# Mutations in a minibinder against a clostridial rubrerythrin-domain protein

A tyrosine, one helical turn from an exposed leucine, marked a hydrophobic patch among charged residues on the target, a rubrerythrin diiron-binding domain-containing protein from Clostridia. All structures and binding outcomes described here came from a structure prediction model, and none was measured experimentally.

Target sequence: MHIMWYFRAKEIVEFGRRVEKNGLAFYRTVAEKTADAGVKEIFNYLAAEEEEHERIFAAMLPGLEDYNPPESYPGEYQDYVRVLVDEHVFSSDTDPVALAAKVNNALEALNLAIGFEKDSILFFYELRGLVPERERATVDKLIHEEQKHIRKLAQFKKELA

Starting binder, 89 residues: DLDFDEFERFVDALLDGDGGGRSDRELYREAKRRYDKVYRWLIRNKNNLDIDDDEYLRALRILGRLPELLDALAFRIERNAARDDRRRR

Modelled complex:
Amino acid sequence: MHIMWYFRAKEIVEFGRRVEKNGLAFYRTVAEKTADAGVKEIFNYLAAEEEEHERIFAAMLPGLEDYNPPESYPGEYQDYVRVLVDEHVFSSDTDPVALAAKVNNALEALNLAIGFEKDSILFFYELRGLVPERERATVDKLIHEEQKHIRKLAQFKKELA
Amino acid sequence: DLDFDEFERFVDALLDGDGGGRSDRELYREAKRRYDKVYRWLIRNKNNLDIDDDEYLRALRILGRLPELLDALAFRIERNAARDDRRRR
């Protein structure tokens, strides 16, 4: 039974902001720590991308104060959003600096980055259905950028082999 | 589980404007059903597929195309309903 509880678009975007901040802190901390030049380069790149994504989410928030998603979504988005929120690598329970401190090698760092990018692109697809039409182009840009991140990480993983 | 070839053909046909005689509402329902199937498949499989796996990348490409197609179909459905309503007056 799903009683009264649901996410508003503003709350989903605020979750997205927190996830991007956690990702930024993780990527930056690993990039500072690592001796691997390849990891340092890609994680500095991803950190800059996460910082920009956080700013994009922040810019959406004023327009979402009174917005409710279309009725066709209420039950559906609750189920998928709950899964994504609970299972996201950089959920609100994550301490990204502590997680970065536990990373022992390039492969561990890469696997966490891959998990983050996989979780983020699915979250952005759910977000696309929850924002006003005027923000769909912005979310489509975020999705496109996450696809680029996935391709960069796939190429880097191939090079480590 | 997913017939990627069939899903890719469906997406390509819609991008080319070939609905195969189906109404916009029928195409919308079929596109939405495929979107939901690909999305659920990705949720179930994301931890079991390498990031460079062919099926994972194909699923992402299909998922990336369908929202725009759904938006276009929804717009046409709404526009045509408004036209039909005015004609009946």

The binder's second helix and the following loop lay over the target's Leu122 and Lys118, while its third helix ran past Ile121 and Tyr125 toward Arg128 and Arg136. Each candidate carried one binder mutation and was compared with the baseline, the best design up to that point.

## Y39F

Tyr39, in the binder's second helix, packed against the target's Tyr80, Leu122 and Glu126, hydrogen bonding to Glu126 and the Leu122 backbone. With phenylalanine there, predicted affinity was about the same, and the baseline stood. The ring kept its packing and reached the target's Leu84, while the binder's Tyr35 took up a hydrogen bond to Glu126, perhaps offsetting the missing hydroxyl.

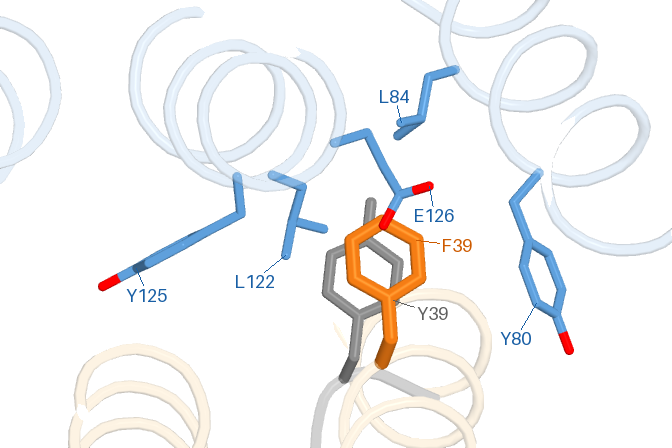
Y39F near the target's Tyr80, Leu122 and Glu126, with the old side chain gray, the new one orange and target residues blue. The close-ups each come from a single predicted structure, whose polar contacts are dashed; only those that persist from model to model count as bonds in the text.

## Y56W

Tyr56, in the third helix, rested against the target's Lys118. The tryptophan candidate was a better predicted binder and became the baseline. Its larger ring spanned Lys118, Ile121 and Leu122, and the binder's Asp53 gained a salt bridge to Lys118. Fuller coverage of the hydrophobic patch plausibly helped.

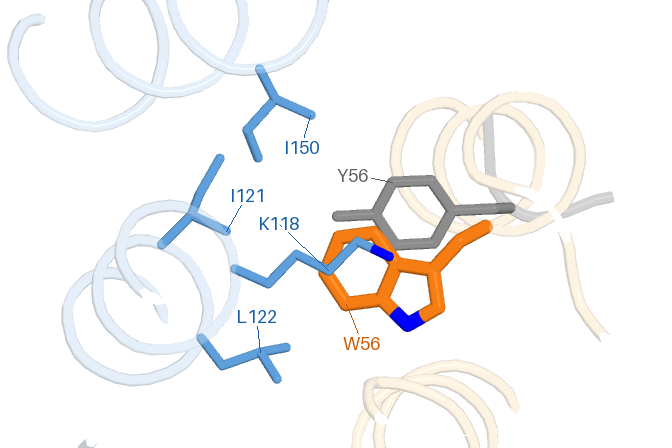
Y56W with the target's Lys118, Ile121, Leu122 and Ile150.

## L42W

Leu42, in the second helix, packed against the target's Leu122. Tryptophan made the design far less likely to bind, by the model, and was discarded. The complex could not be placed with confidence, so its contacts were unknown; the indole may not have suited a space shaped around leucine.

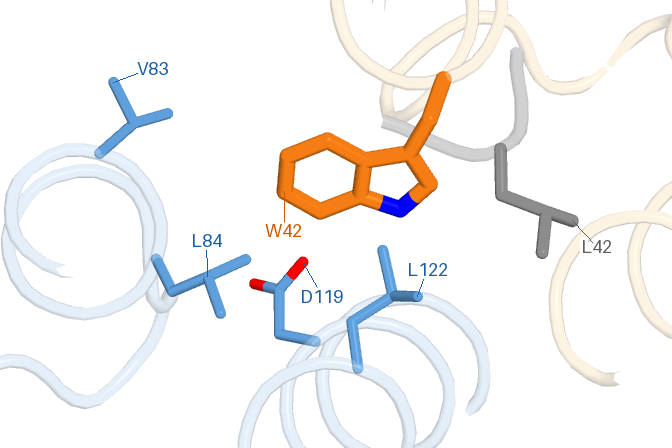
L42W with the target's Val83, Leu84, Asp119 and Leu122.

## P67A

Pro67, within the third helix, lay against the target's Tyr125 and Arg128. Alanine raised predicted affinity and joined Y56W in the baseline. It only grazed those residues, although the binder's Asp71 now packed against Arg136. Alanine restores a backbone hydrogen bond donor, so a more regular helix may have outweighed the lost packing.

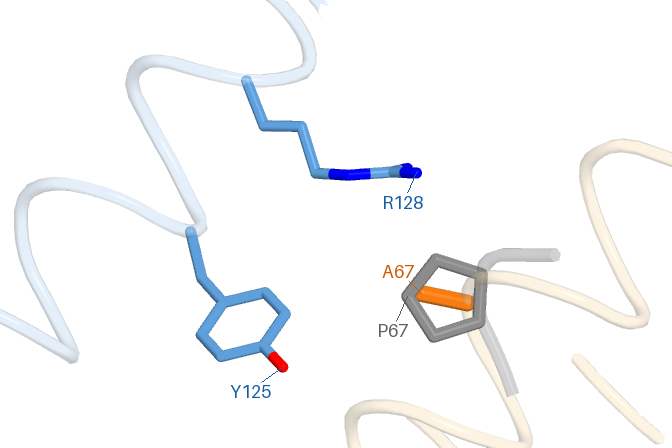
P67A beside the target's Tyr125 and Arg128.

## L14K

Leu14, in the first helix, had no lasting contact with the target. The lysine candidate was an equivalent predicted binder and was not retained. Lysine also stayed clear of the target, which probably explained why the added charge mattered little.

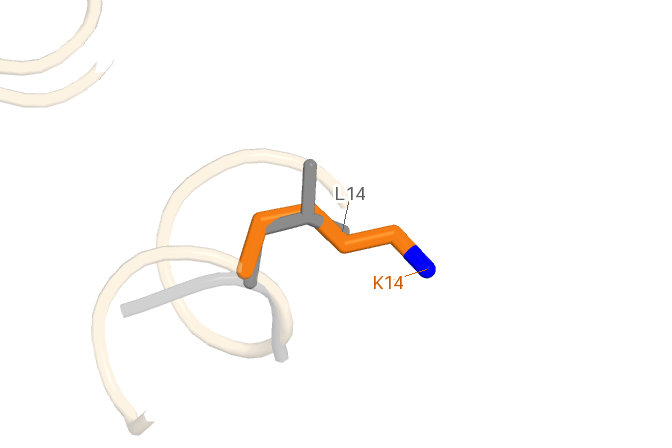
L14K, with no target residue near enough to draw.

## L63R

Leu63, in the third helix, packed on the target's Tyr125. Predicted affinity fell with arginine, leaving the baseline in place. Arginine still met Tyr125, but the binder shifted and its Asp71 lost the salt bridges to Arg128 and Arg136. A long, positive side chain probably fitted poorly on an aromatic surface near target arginines.

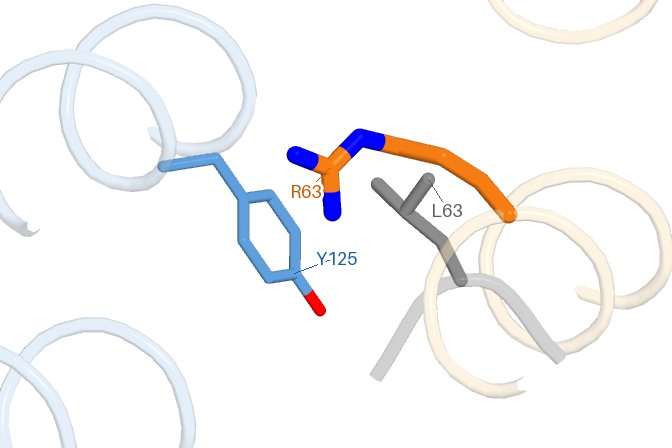
L63R against the target's Tyr125.

## D54P

Asp54, near the start of the third helix, formed a salt bridge with the target's Lys158. Proline gave a poorer predicted binder and was rejected. It made no stable target contact, and the neighboring Asp53 lost its hold on the target's Ile114 and Lys157. Proline's constrained backbone may have disturbed this end of the helix.

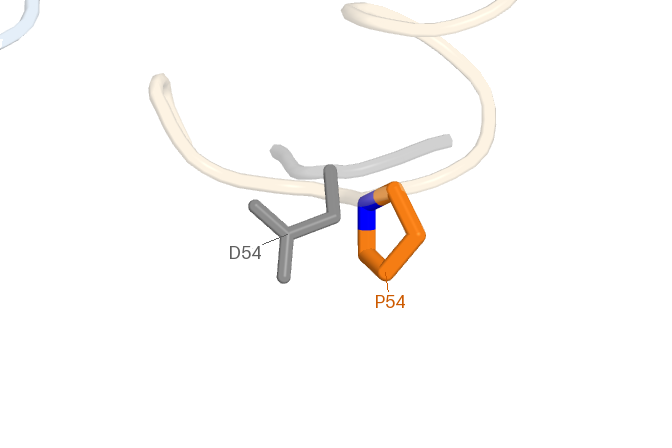
D54P, with the old binder laid onto the new pose and no target residue near enough to draw.

## L42I

This mutation exchanged Leu42, the binder's contact with the target's Leu122, for its isomer. Predicted affinity was far lower, and leucine stayed. Isoleucine still packed on Leu122, so the contacts did not explain a loss this large. Branching next to the backbone may have altered the fit, and the binder's Arg61 also came near the like-charged Arg151 of the target.

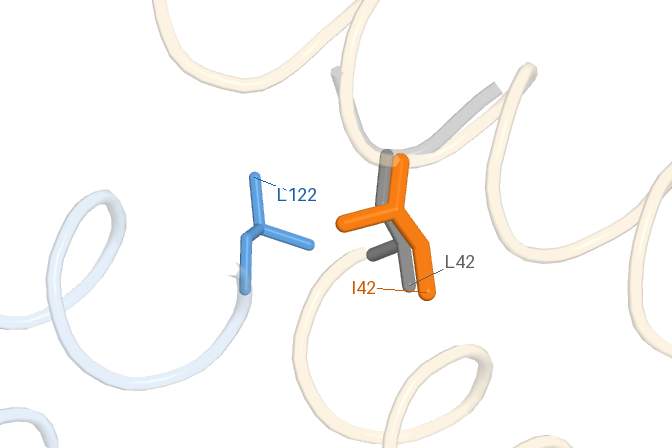
L42I against the target's Leu122.

## L69V

Leu69 belonged to the third helix but did not engage the target. Valine left the modelled likelihood of binding essentially unchanged and was not adopted. It too made no lasting contact, suggesting that the interface was insensitive to this small reduction in size.

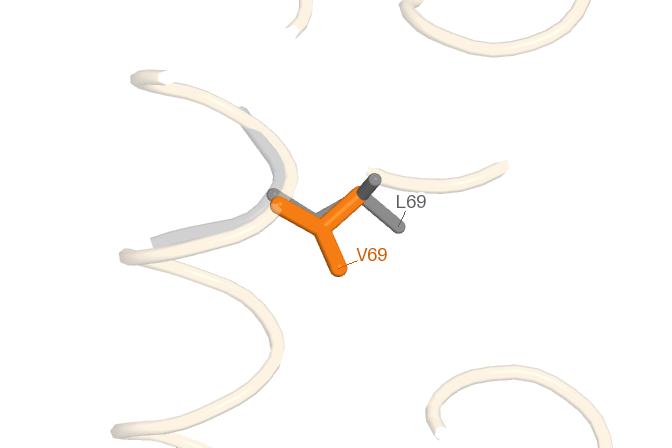
L69V, with no target residue within drawing range.

## A72V

Ala72, farther along that helix, likewise lacked a steady target contact. Predicted affinity held level with valine, and the baseline kept alanine. The extra methyl groups found no partner on the target and apparently contributed nothing.

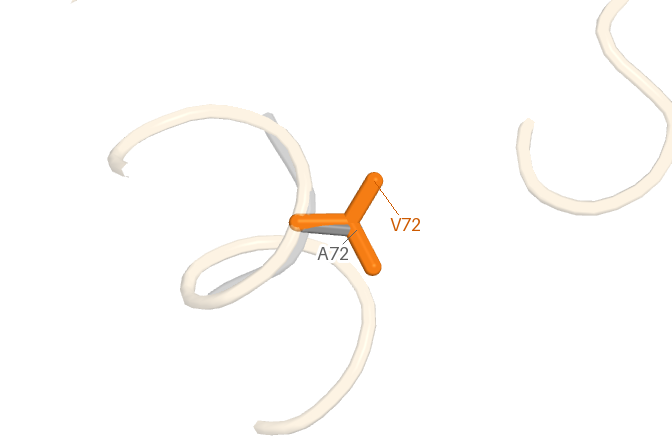
A72V, with no target residue nearby to show.

## W56Y

Trp56, now packed against the target's Lys118 and Leu122, was reverted to tyrosine. The candidate was about as likely to bind, by the model, so tryptophan remained. Tyrosine touched only Lys118, and the binder's Asp53 lost its salt bridge there, but its Lys46 gained one with the target's Glu87. Tryptophan's earlier advantage thus seemed uncertain, or dependent on the background, which now included Ala67.

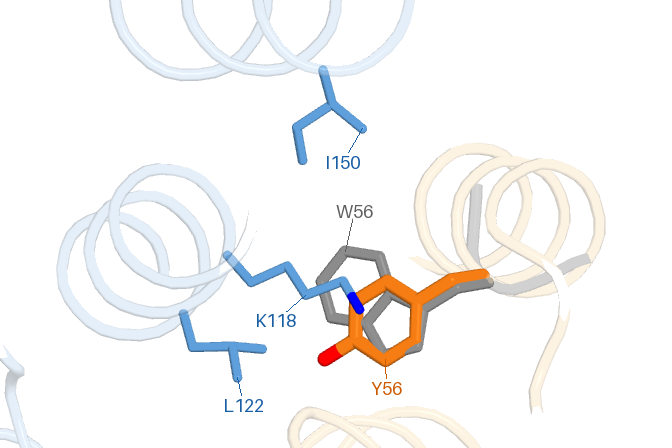
W56Y with the target's Lys118, Leu122 and Ile150.

## D71Y

Asp71, in the third helix, formed salt bridges with the target's Arg128 and Arg136. Tyrosine produced a far poorer predicted binder and was dropped. It packed on Arg136 and hydrogen bonded to the target's Glu133, but both salt bridges vanished. A neutral ring apparently could not replace a carboxylate paired with these arginines.

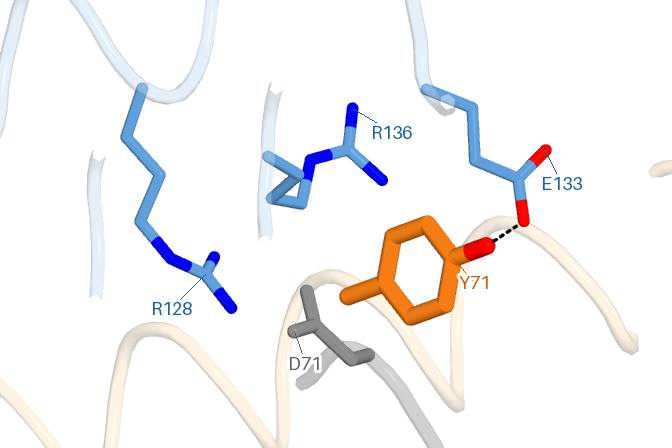
D71Y among the target's Arg128, Glu133 and Arg136.

## I43V

Ile43, in the second helix, only brushed the target's Leu122 in this baseline. Shortening it to valine made no appreciable difference to predicted affinity, and the baseline held. Valine touched Leu122 just as lightly, so there was probably little packing to lose.

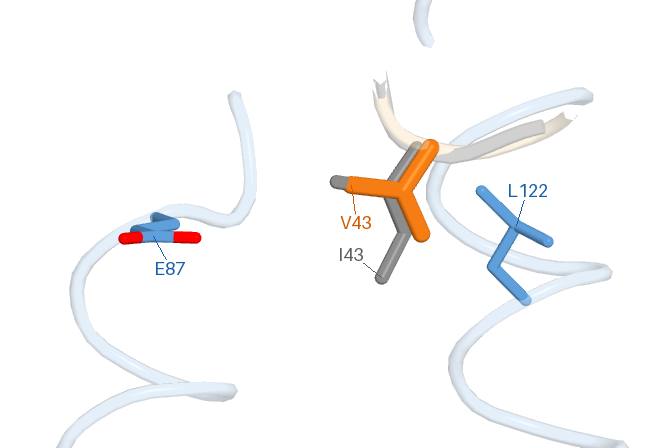
I43V near the target's Glu87 and Leu122.

## D54Y

Here tyrosine replaced Asp54, the salt-bridge partner of the target's Lys158. The result was a comparable predicted binder, which was not carried forward. Tyrosine gave up the salt bridge but packed on the target's Ala154 and hydrogen bonded to the Gln155 backbone. The charge therefore looked replaceable, and proline may have suffered from distorting the backbone or offering no substitute contact.

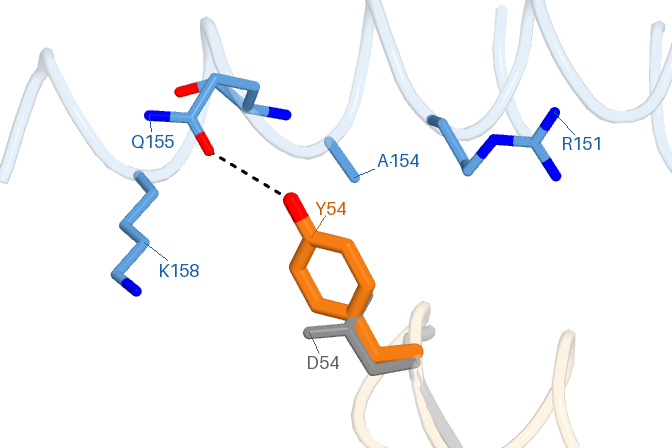
D54Y with the target's Arg151, Ala154, Gln155 and Lys158.

## L42F

Phenylalanine took the place of Leu42 against the target's Leu122. By the model, this candidate was far less likely to bind, and it was set aside. The ring still reached Leu122, but the binder's Trp56 no longer did, and its Lys46 and Asp53 lost packing on Lys118 and Ile114, respectively. Together with tryptophan and isoleucine, this suggested that the position needed leucine's particular shape, beyond hydrophobicity alone.

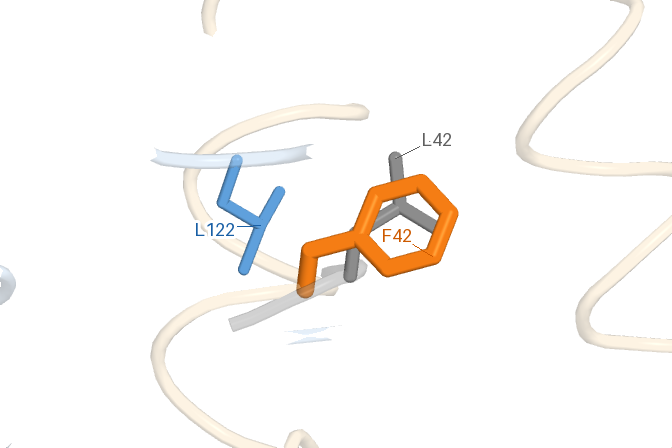
L42F against the target's Leu122.

## K46A

Lys46, in the loop after the second helix, packed on the target's Lys118 and formed a salt bridge with Asp119. Predicted affinity was much the same with alanine, and lysine was kept. Alanine scarcely reached the target, while the binder's Leu49 gained packing on the target's Asn111. The salt bridge may have been worth little, as is common for solvent-exposed pairs.

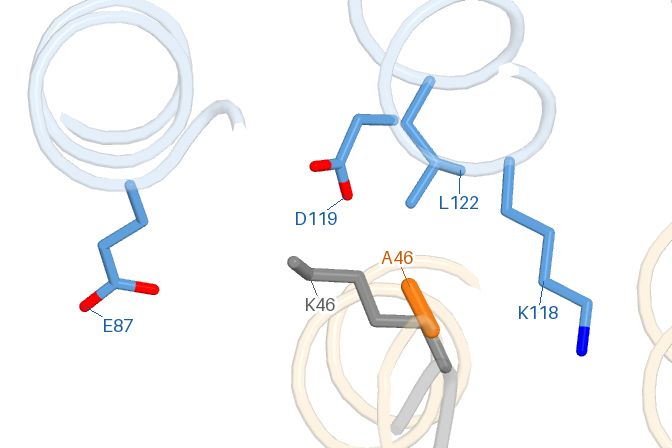
K46A near the target's Glu87, Lys118, Asp119 and Leu122.

## L60V

Leu60, in the third helix, contacted the target's Ile121, Tyr125 and Gln147. Valine yielded a better predicted binder and entered the baseline. It kept Ile121 and Gln147 but released Tyr125. Meanwhile the binder's Ile43, Trp56 and Leu57 gained packing on Leu122, Ile121 and Gln147, respectively, suggesting that a shorter side chain let its neighbors settle closer.

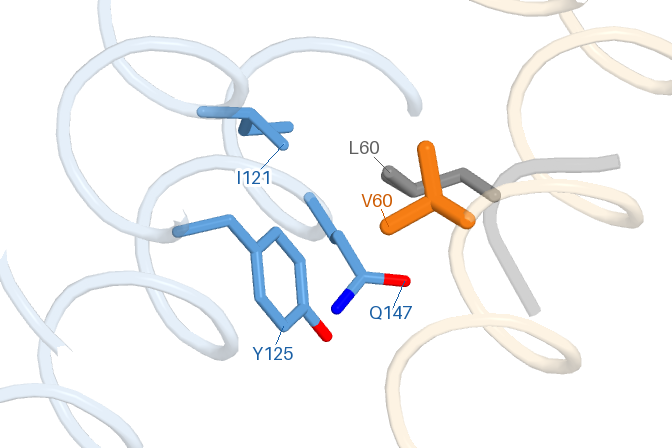
L60V with the target's Ile121, Tyr125 and Gln147.

## The final design

The best design combined Y56W, P67A and L60V. It was a far better predicted binder than the starting design, with a confidently modelled interface.

Final sequence: DLDFDEFERFVDALLDGDGGGRSDRELYREAKRRYDKVYRWLIRNKNNLDIDDDEWLRAVRILGRLAELLDALAFRIERNAARDDRRRR

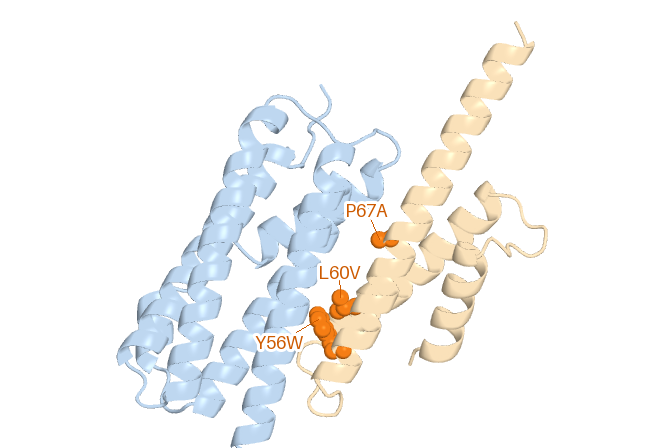
The whole final complex, with the target pale blue, the binder pale orange and side chains that differ from the start as orange spheres.

## What the target wants from a binder

The predictions favored closely fitted hydrophobic side chains over the target's Ile121, Leu122 and Tyr125. On the binder, that meant leucine at 42 against Leu122, the compact valine at 60 against Ile121, and leucine at 63 against Tyr125. Aromatic rings suited 39 and 56, although the hydroxyl at 39 was dispensable and tryptophan's edge over tyrosine at 56 was not consistent.

Among the charges tested, aspartate at 71, paired with the target's Arg128 and Arg136, mattered most to predicted binding. The binder's Asp53 also bridged to Lys118 and Lys157 but was never mutated. Salt bridges from 46 and 54 were replaceable, and the mutations tried at 14, 43, 69 and 72 made little difference.

The predictions argued against aromatic or β-branched replacements at 42, arginine at 63 and trading the acid at 71 for tyrosine. They also disfavored proline in the third helix, preferring aspartate or tyrosine at 54 and alanine at 67.